# Substitutions in a minibinder against glucosamine 6-phosphate N-acetyltransferase

Target, a eukaryotic glucosamine 6-phosphate N-acetyltransferase: MVHSNSLFSCAVLGAAAQSAVPDGYELRPLELTDFRKGYIDCLANLTVVGDVTEQLFAESFEEMQRAGGYFVVVIEDLASQRIVATGTLVVEQKFLRMCGRVGHIEDIVVAEGQEGKRFGKTIVTRLLHIAETLGCYKSILDCAEDNVPFYEKCGLTRKAVQMALYAPNK

Starting binder: GERTLRLFFRARKADGSREVIVVDLPGVDEPTPAQVAQAKRDVIEYLDGQAEILDQLPPSLIRR

Computed backbone of the complex, before any changes:
């Protein structure tokens, strides 16, 4: 099997992406090798991740890469070679709005100890830019009440409430 | 699963940009020079024949 180490082309990320982070950091697509840079540890700051082995991570990564429409970005601390922030855009192809597209922003997290560097806003702003580049007519997310001011600073507005039904047994 | 050797090659594409390409070798623990040479040709073919191999990154062993 032959495929790219990057989840998606950095061309989609846009020319201004690197200037959006301080020197010593890199904003880029998720890479298969990011498992070894603590990507899963970074996600664990958000919620329960479970026991994700390198094999399980690789299989999920390759599935996302093959399917398309998954844009996971990371910020790497170049001195430590560790992932310190991440966020996800999922592009939904619809029939509504003349076969329009909707961006879904998911899984925004900044690692503990990395606060105050604007990484969260930088990631959200970059994901919104990717969605615009890909022709999404809107981008949406759900968040806790405490996070509404943060997303409003990123340019989103309050619209609706989340409804959820969890599967039995987990 | 079967043990698979995963090779990582950094390539320069025709537009001057770089990309790391992954090549899986099923059932291989230690690649021969011929296997490495074939993997490099596979990377170049994957990039439509317009690429230069710059170097390799550390390989990994996985199970499939």
């Amino acid at each position: 099997m032959v495929h790219s180490n990057s989840l998606f082309s950095c061309a989609v990320l846009g020319a201004a992406a690197q200037s959006a982070v301080p020197d010593g950091y890199e904003l880029r697509p998720l890479e298969l090798t990011d498992f070894r840079k603590g990507y899963i540890d970074c996600l664990a700051n958000l919620t329960v991740v479970g026991d994700v082995t390198e094999q399980l991570f690789a299989e999920s990564f390759e599935e996302m890469q093959r399917a398309g429409g998954y844009f996971v970005v990371v910020i790497e601390d170049l001195a430590s070679q560790r992932i310190v922030a991440t966020g996800t855009l999922v592009v939904e192809q619809k029939f509504l709005r003349m076969c329009g597209r909707v961006g879904h922003i998911e899984d925004i997290v900044v690692a503990e100890g990395q606060e105050g560097k604007r990484f969260g806003k930088t990631i959200v702003t970059r994901l919104l830019h990717i969605a615009e580049t890909l022709g999404c007519y809107k981008s949406i997310l759900d968040c806790a009440e405490d996070n509404v001011p943060f997303y409003e600073k990123c340019g989103l507005t309050r619209k609706a409430v989340q409804m959820a039904l969890y599967a039995p047994n987990k | 699963g079967e043990r698979t050797l995963r090779l990582f090659f950094r390539a320069r594409k025709a537009d001057g940009s770089r990309e790391v390409i992954v090549v899986d070798l099923p059932g291989v623990d230690e690649p021969t020079p011929a296997q490495v040479a074939q993997a490099k040709r596979d990377v170049i073919e994957y990039l439509d024949g317009q690429a230069e191999i710059l170097d390799q990154l550390p390989p990994s062993l996985i199970r499939r």

All structures and changes in binding described here were computed, not measured.

## Mutant 1: V22M

V22M reduced predicted binding relative to the starting design. On the binder's second strand, V22 had formed a backbone hydrogen bond with target H3 and packed against target H3, N5 and L32. The mutant could not be placed reliably, so its contacts offered no explanation, and the starting design remained the current lead.

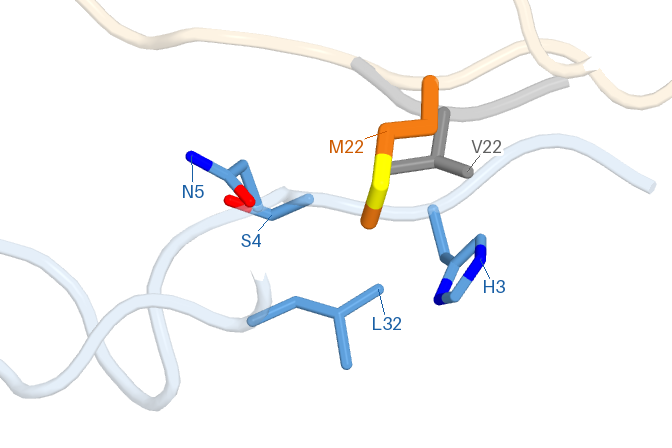
V22M near target H3, S4, N5 and L32, with the old side chain gray, the new one orange and target residues blue. In every panel, a dashed line is a polar contact in that particular model; the text goes by what most predictions agree on, which may be fewer bonds.

## Mutant 2: V23I/S60R

With V23I/S60R, computed binding went down. Binder V23, on the second strand, had rested against target V2, while S60, on the fourth, hydrogen-bonded to target R36. An arginine there might repel R36, but no dependable complex emerged, and neither substitution was tried alone.

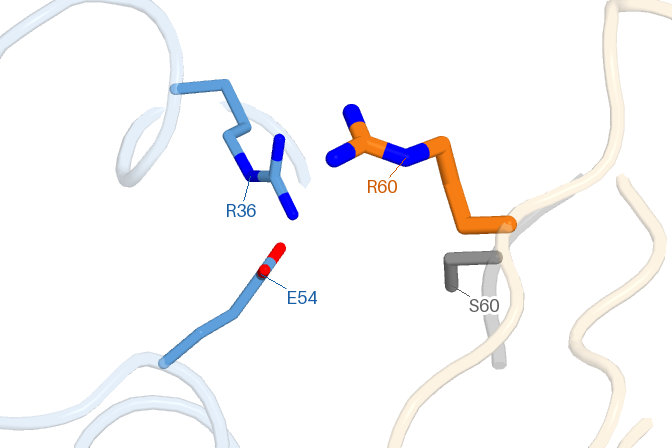
S60R with target R36 and E54.

## Mutant 3: D42K/P59S

D42K/P59S was predicted to be roughly neutral and was not kept. In the binder's helix, K42 packed against target V2, which the aspartate had only grazed. Meanwhile, target R36 lost both its faint contact with binder loop residue 59 and its hydrogen bond with binder S60. The gain and losses may have cancelled out.

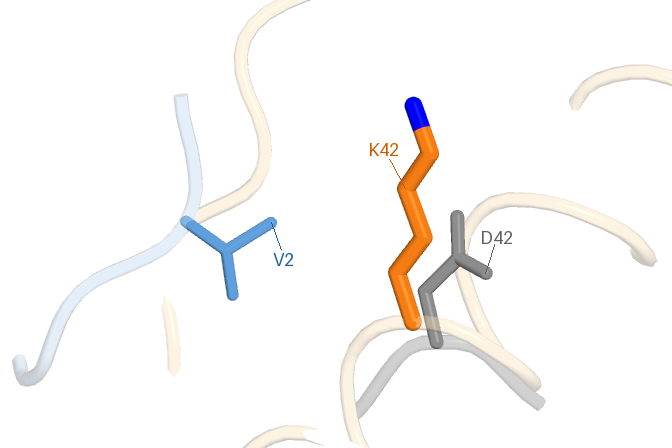
D42K beside target V2.

## Mutant 4: R6M/R63Y

R6M/R63Y greatly improved predicted binding, and this mutant became the current lead. On the binder's first strand, M6 kept the arginine's packing against target L32 but gave up its salt bridge to target E62. On the fourth strand, Y63 preserved a backbone hydrogen bond to target Q55. Nearby, binder S60 gained a hydrogen bond to target E54, and binder I62 settled against target E54 and Q55. Better seating of this strand may explain the improvement, though neither substitution could be credited separately.

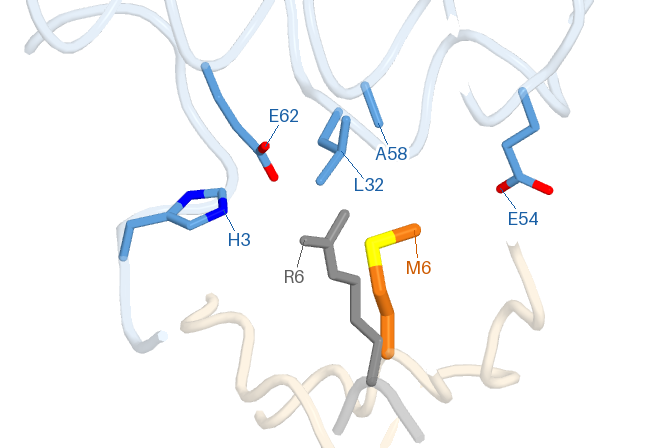
R6M among target H3, L32, E54, A58 and E62.

## Mutant 5: F8L/D24A

The modelled interface deteriorated sharply with F8L/D24A. Binder F8, on the first strand, had lain against target L32 and T33, whereas leucine only brushed target N5 and T33. On the second strand, A24 retained the backbone hydrogen bond and packing with target M1. Binder M6 also came away from target L32, and binder P58 and S60 lost their hydrogen bonds to target R36 and E54. The contacts pointed toward the missing ring, without excluding a cost from D24A.

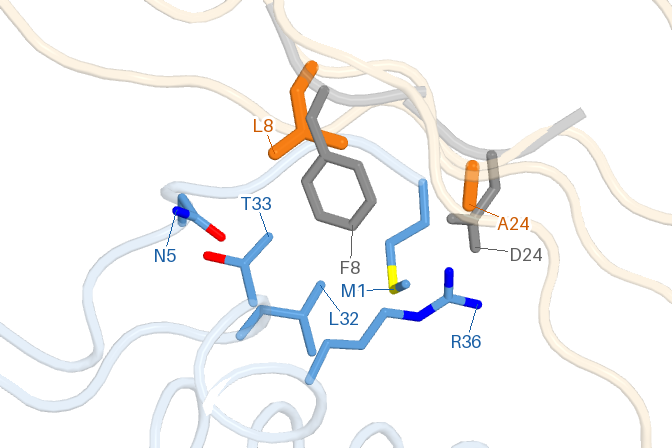
F8L/D24A with target M1, N5, L32, T33 and R36.

## Mutant 6: V22M/V23W

V22M/V23W was predicted to be deleterious. Binder M22 stayed paired with target H3 but exchanged packing against target N5 and L32 for target M1, while W23 still lay against target V2. Binder I21 and P59 picked up contacts with target S4 and R36, and binder D24 no longer sat near the like charge of target E62. Against those gains, binder I62 lost its packing with target E54. These mixed changes did not clearly explain the outcome.

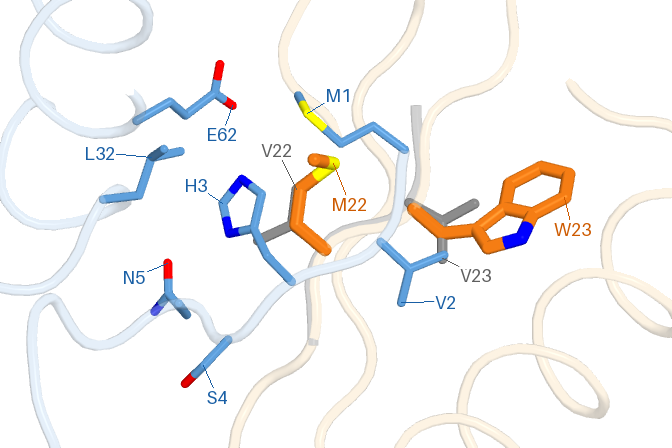
V22M/V23W alongside target M1 through N5, L32 and E62.

## Mutant 7: F8D/Y46Q

Computed binding went down steeply with F8D/Y46Q. Binder F8 had covered target L32 and T33, and Y46, in the helix, had packed against target V2 and H3. The mutant had no trustworthy binding mode. Replacing both rings with smaller polar groups probably removed important packing, although their shares could not be separated.

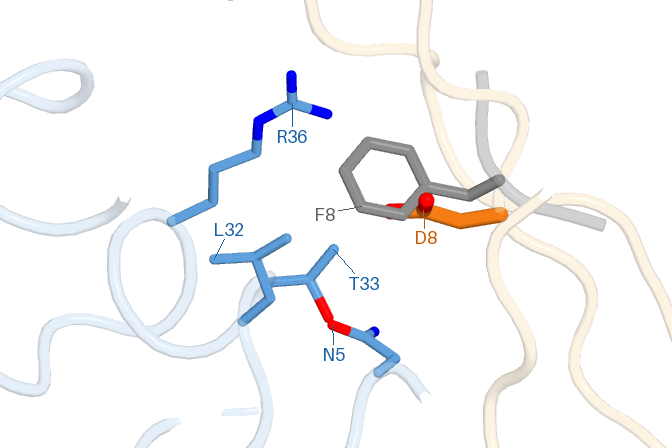
F8D near target N5, L32, T33 and R36.

## Mutant 8: V22S/Y46D

V22S/Y46D was predicted to be very harmful. Binder V22 and Y46 had both packed against the target's N-terminal segment, sharing target H3, and without them the binder's placement became uncertain. Serine can make the same backbone hydrogen bond as valine, which suggested that the strand pairing also needed nonpolar side chains around it.

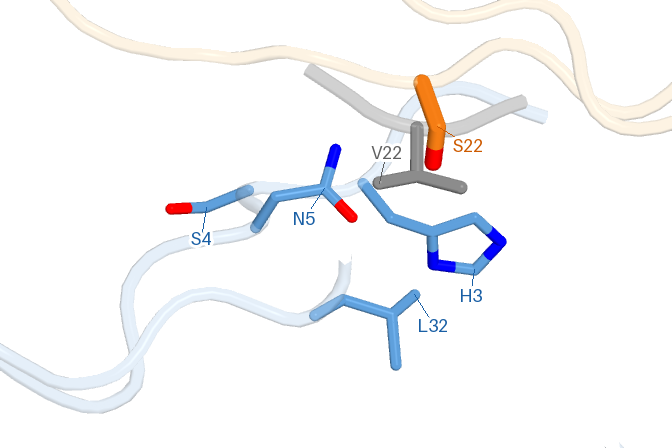
V22S with target H3, S4, N5 and L32.

## Mutant 9: V20M/I21L

Predicted binding was reduced by V20M/I21L, both on the binder's second strand. M20 kept the backbone hydrogen bond and packing with target N5, L21 made firmer contact with target V2, and binder D24 gained a hydrogen bond to target H3. However, binder M6 and F8 both lost their packing against target L32, and binder E19 lost its hydrogen bond to target S4. Replacing two β-branched residues, which favor strands, may have shifted the sheet.

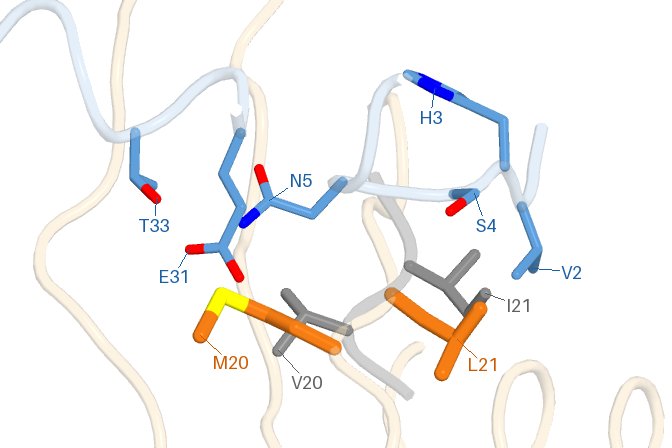
V20M/I21L beside target V2 through N5, E31 and T33.

## Mutant 10: V22M

On the R6M/R63Y background, V22M improved the modelled interface and was carried into the current lead. Binder M22 kept the backbone bond to target H3 and packed against target M1 and H3, leaving the valine's contacts with N5 and L32. Binder D24 was no longer close to target E62, which may have eased repulsion.

The same substitution had been predicted to be harmful in mutant 1, so its value depended on R6M, R63Y or both. Mutant 6 differed from this one only by V23W, which implicated the tryptophan there.

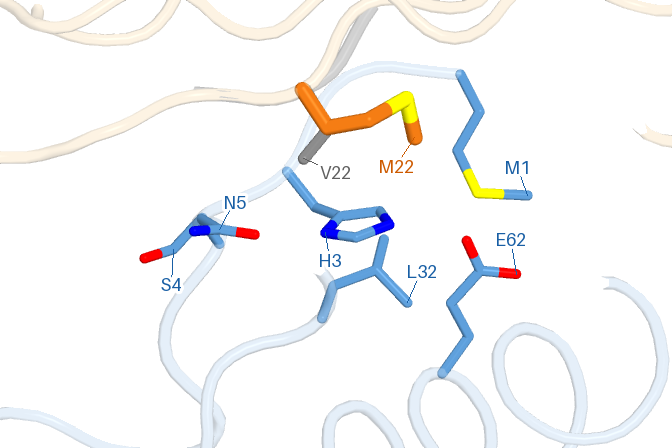
V22M among target M1, H3, S4, N5, L32 and E62.

## Mutant 11: F8N/I21M

F8N/I21M greatly reduced predicted binding. In the current lead, binder F8 packed against target N5, L32 and T33, whereas I21 only skimmed the target's N-terminal segment. Loss of the ring seemed the likelier cause, but the substitutions came together and the resulting complex was too uncertain to interpret.

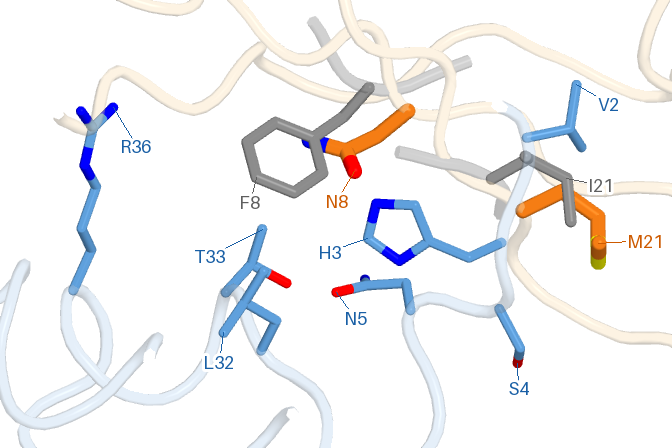
F8N/I21M with target V2 through N5, L32, T33 and R36.

## Mutant 12: E45A

E45A left predicted binding essentially unchanged and was not adopted. Neither glutamate nor alanine at this position in the binder's helix made a persistent contact with the target, consistent with a site outside the interface.

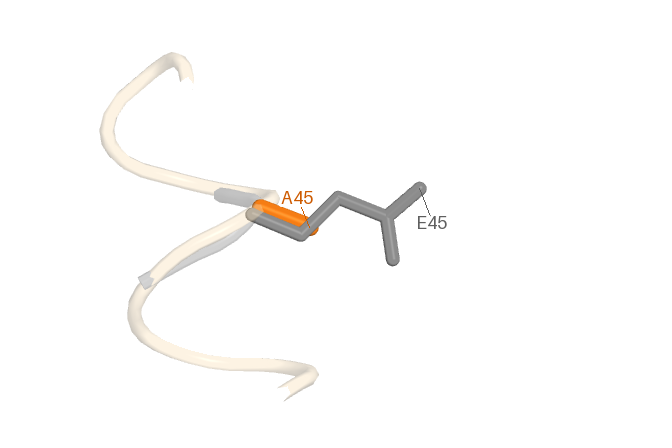
E45A, with no target residue close enough to be drawn.

## Mutant 13: F8H/M22W

F8H/M22W was predicted to be strongly deleterious. Binder H8 hydrogen-bonded to target N5 and still touched target T33, but no longer packed against target L32. W22 kept its backbone pairing and spread across target M1, H3, S4, N5, L32 and E62. Binder Y46 gained a hydrogen bond to the backbone of target S4, while binder I62 parted from target E54. Despite the added contacts, histidine may have been too polar for its site, or tryptophan too bulky.

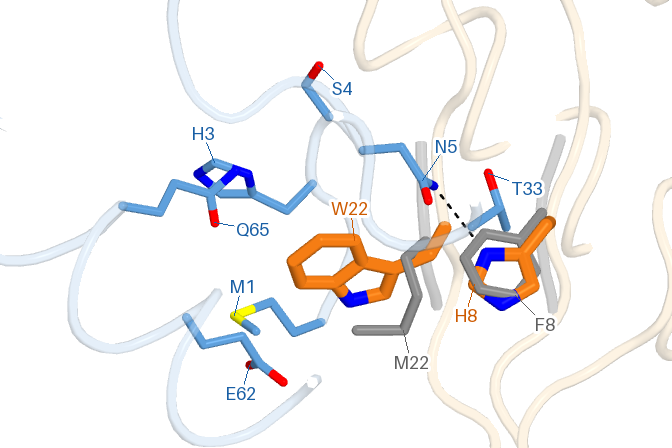
F8H/M22W near target M1, H3, S4, N5, T33, E62 and Q65.

## Mutant 14: P58S

P58S was predicted to be about neutral, and the current lead stayed as it was. This binder loop residue hydrogen-bonded to target R36 through the backbone both before and after, which probably explains why the side chain mattered little.

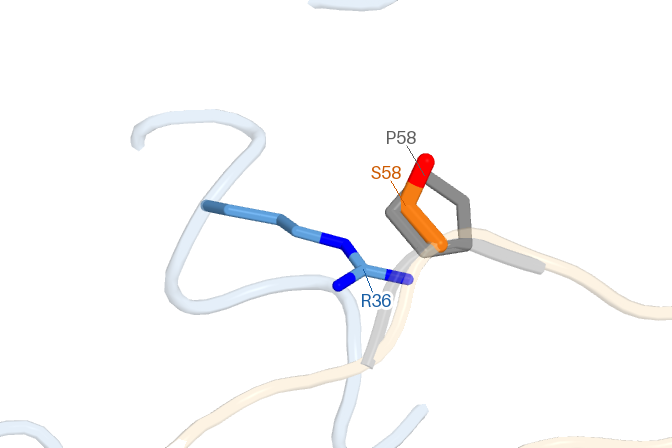
P58S beside target R36.

## Mutant 15: V23F

The modelled interface deteriorated with V23F. Phenylalanine packed against target V2 as valine had, but packing was lost between binder F8 and target N5, and between binder I62 and target E54. As with tryptophan, extra bulk here may have nudged the binder away from contacts elsewhere.

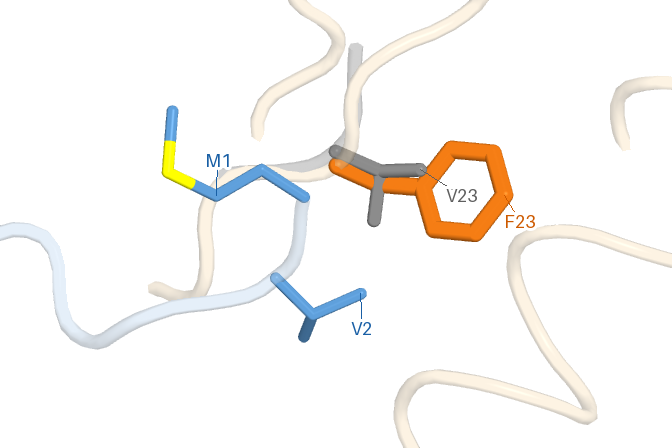
V23F with target M1 and V2.

## Mutant 16: R64L

R64L sent computed binding down sharply. R64, at the binder's C-terminus, had formed a salt bridge with target E62, which leucine cannot do, and the mutant found no reliable position on the target. With binder R6 already replaced, this had been the only salt bridge to E62, which may have made it especially important.

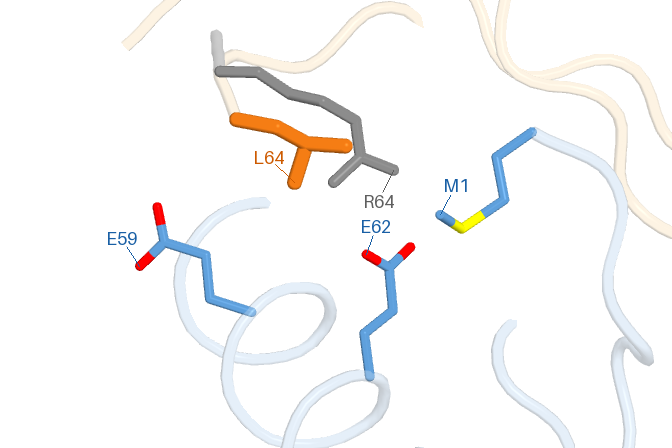
R64L near target M1, E59 and E62.

## The resulting design

The best design overall was mutant 10, carrying R6M/V22M/R63Y. Its interface was modelled with confidence, and its predicted binding was greatly improved over the start.

Final sequence: GERTLMLFFRARKADGSREVIMVDLPGVDEPTPAQVAQAKRDVIEYLDGQAEILDQLPPSLIYR

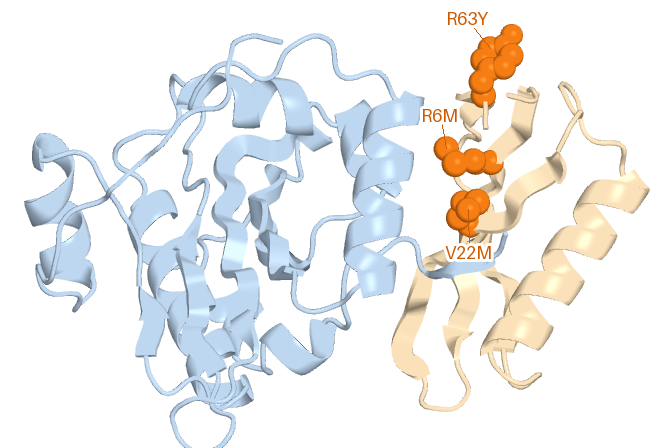
The whole final complex, with the target pale blue, the binder pale orange and the side chains that differ from the start as orange spheres.

## What this target wants from a binder

The predictions favored a binder strand paired with the target's N-terminal segment, with backbone hydrogen bonds from binder positions 20, 22 and 24 to target N5, H3 and M1. Binder E19 added a hydrogen bond to target S4, and the aromatic Y46 covered target V2 and H3. The binder's V20/I21 pair and a compact valine at 23 were preferred to the alternatives tried. Position 22 suited a medium-sized nonpolar side chain, with methionine favored over valine only once R6M/R63Y was present.

Against the target's helices, the predictions favored phenylalanine at binder position 8, over target L32 and T33. They also favored the binder's fourth strand lying against target E54 and Q55 through S60, I62 and Y63, followed by a positively charged R64 facing target E62.

The predictions argued against enlarging binder residue 23, putting leucine at 64, or trading the packing residues at 8, 22 and 46 for small polar ones. Every mutant that replaced F8 or Y46 had greatly reduced computed binding, although each carried a second substitution. The changes tried at binder positions 42, 45, 58 and 59 made little predicted difference.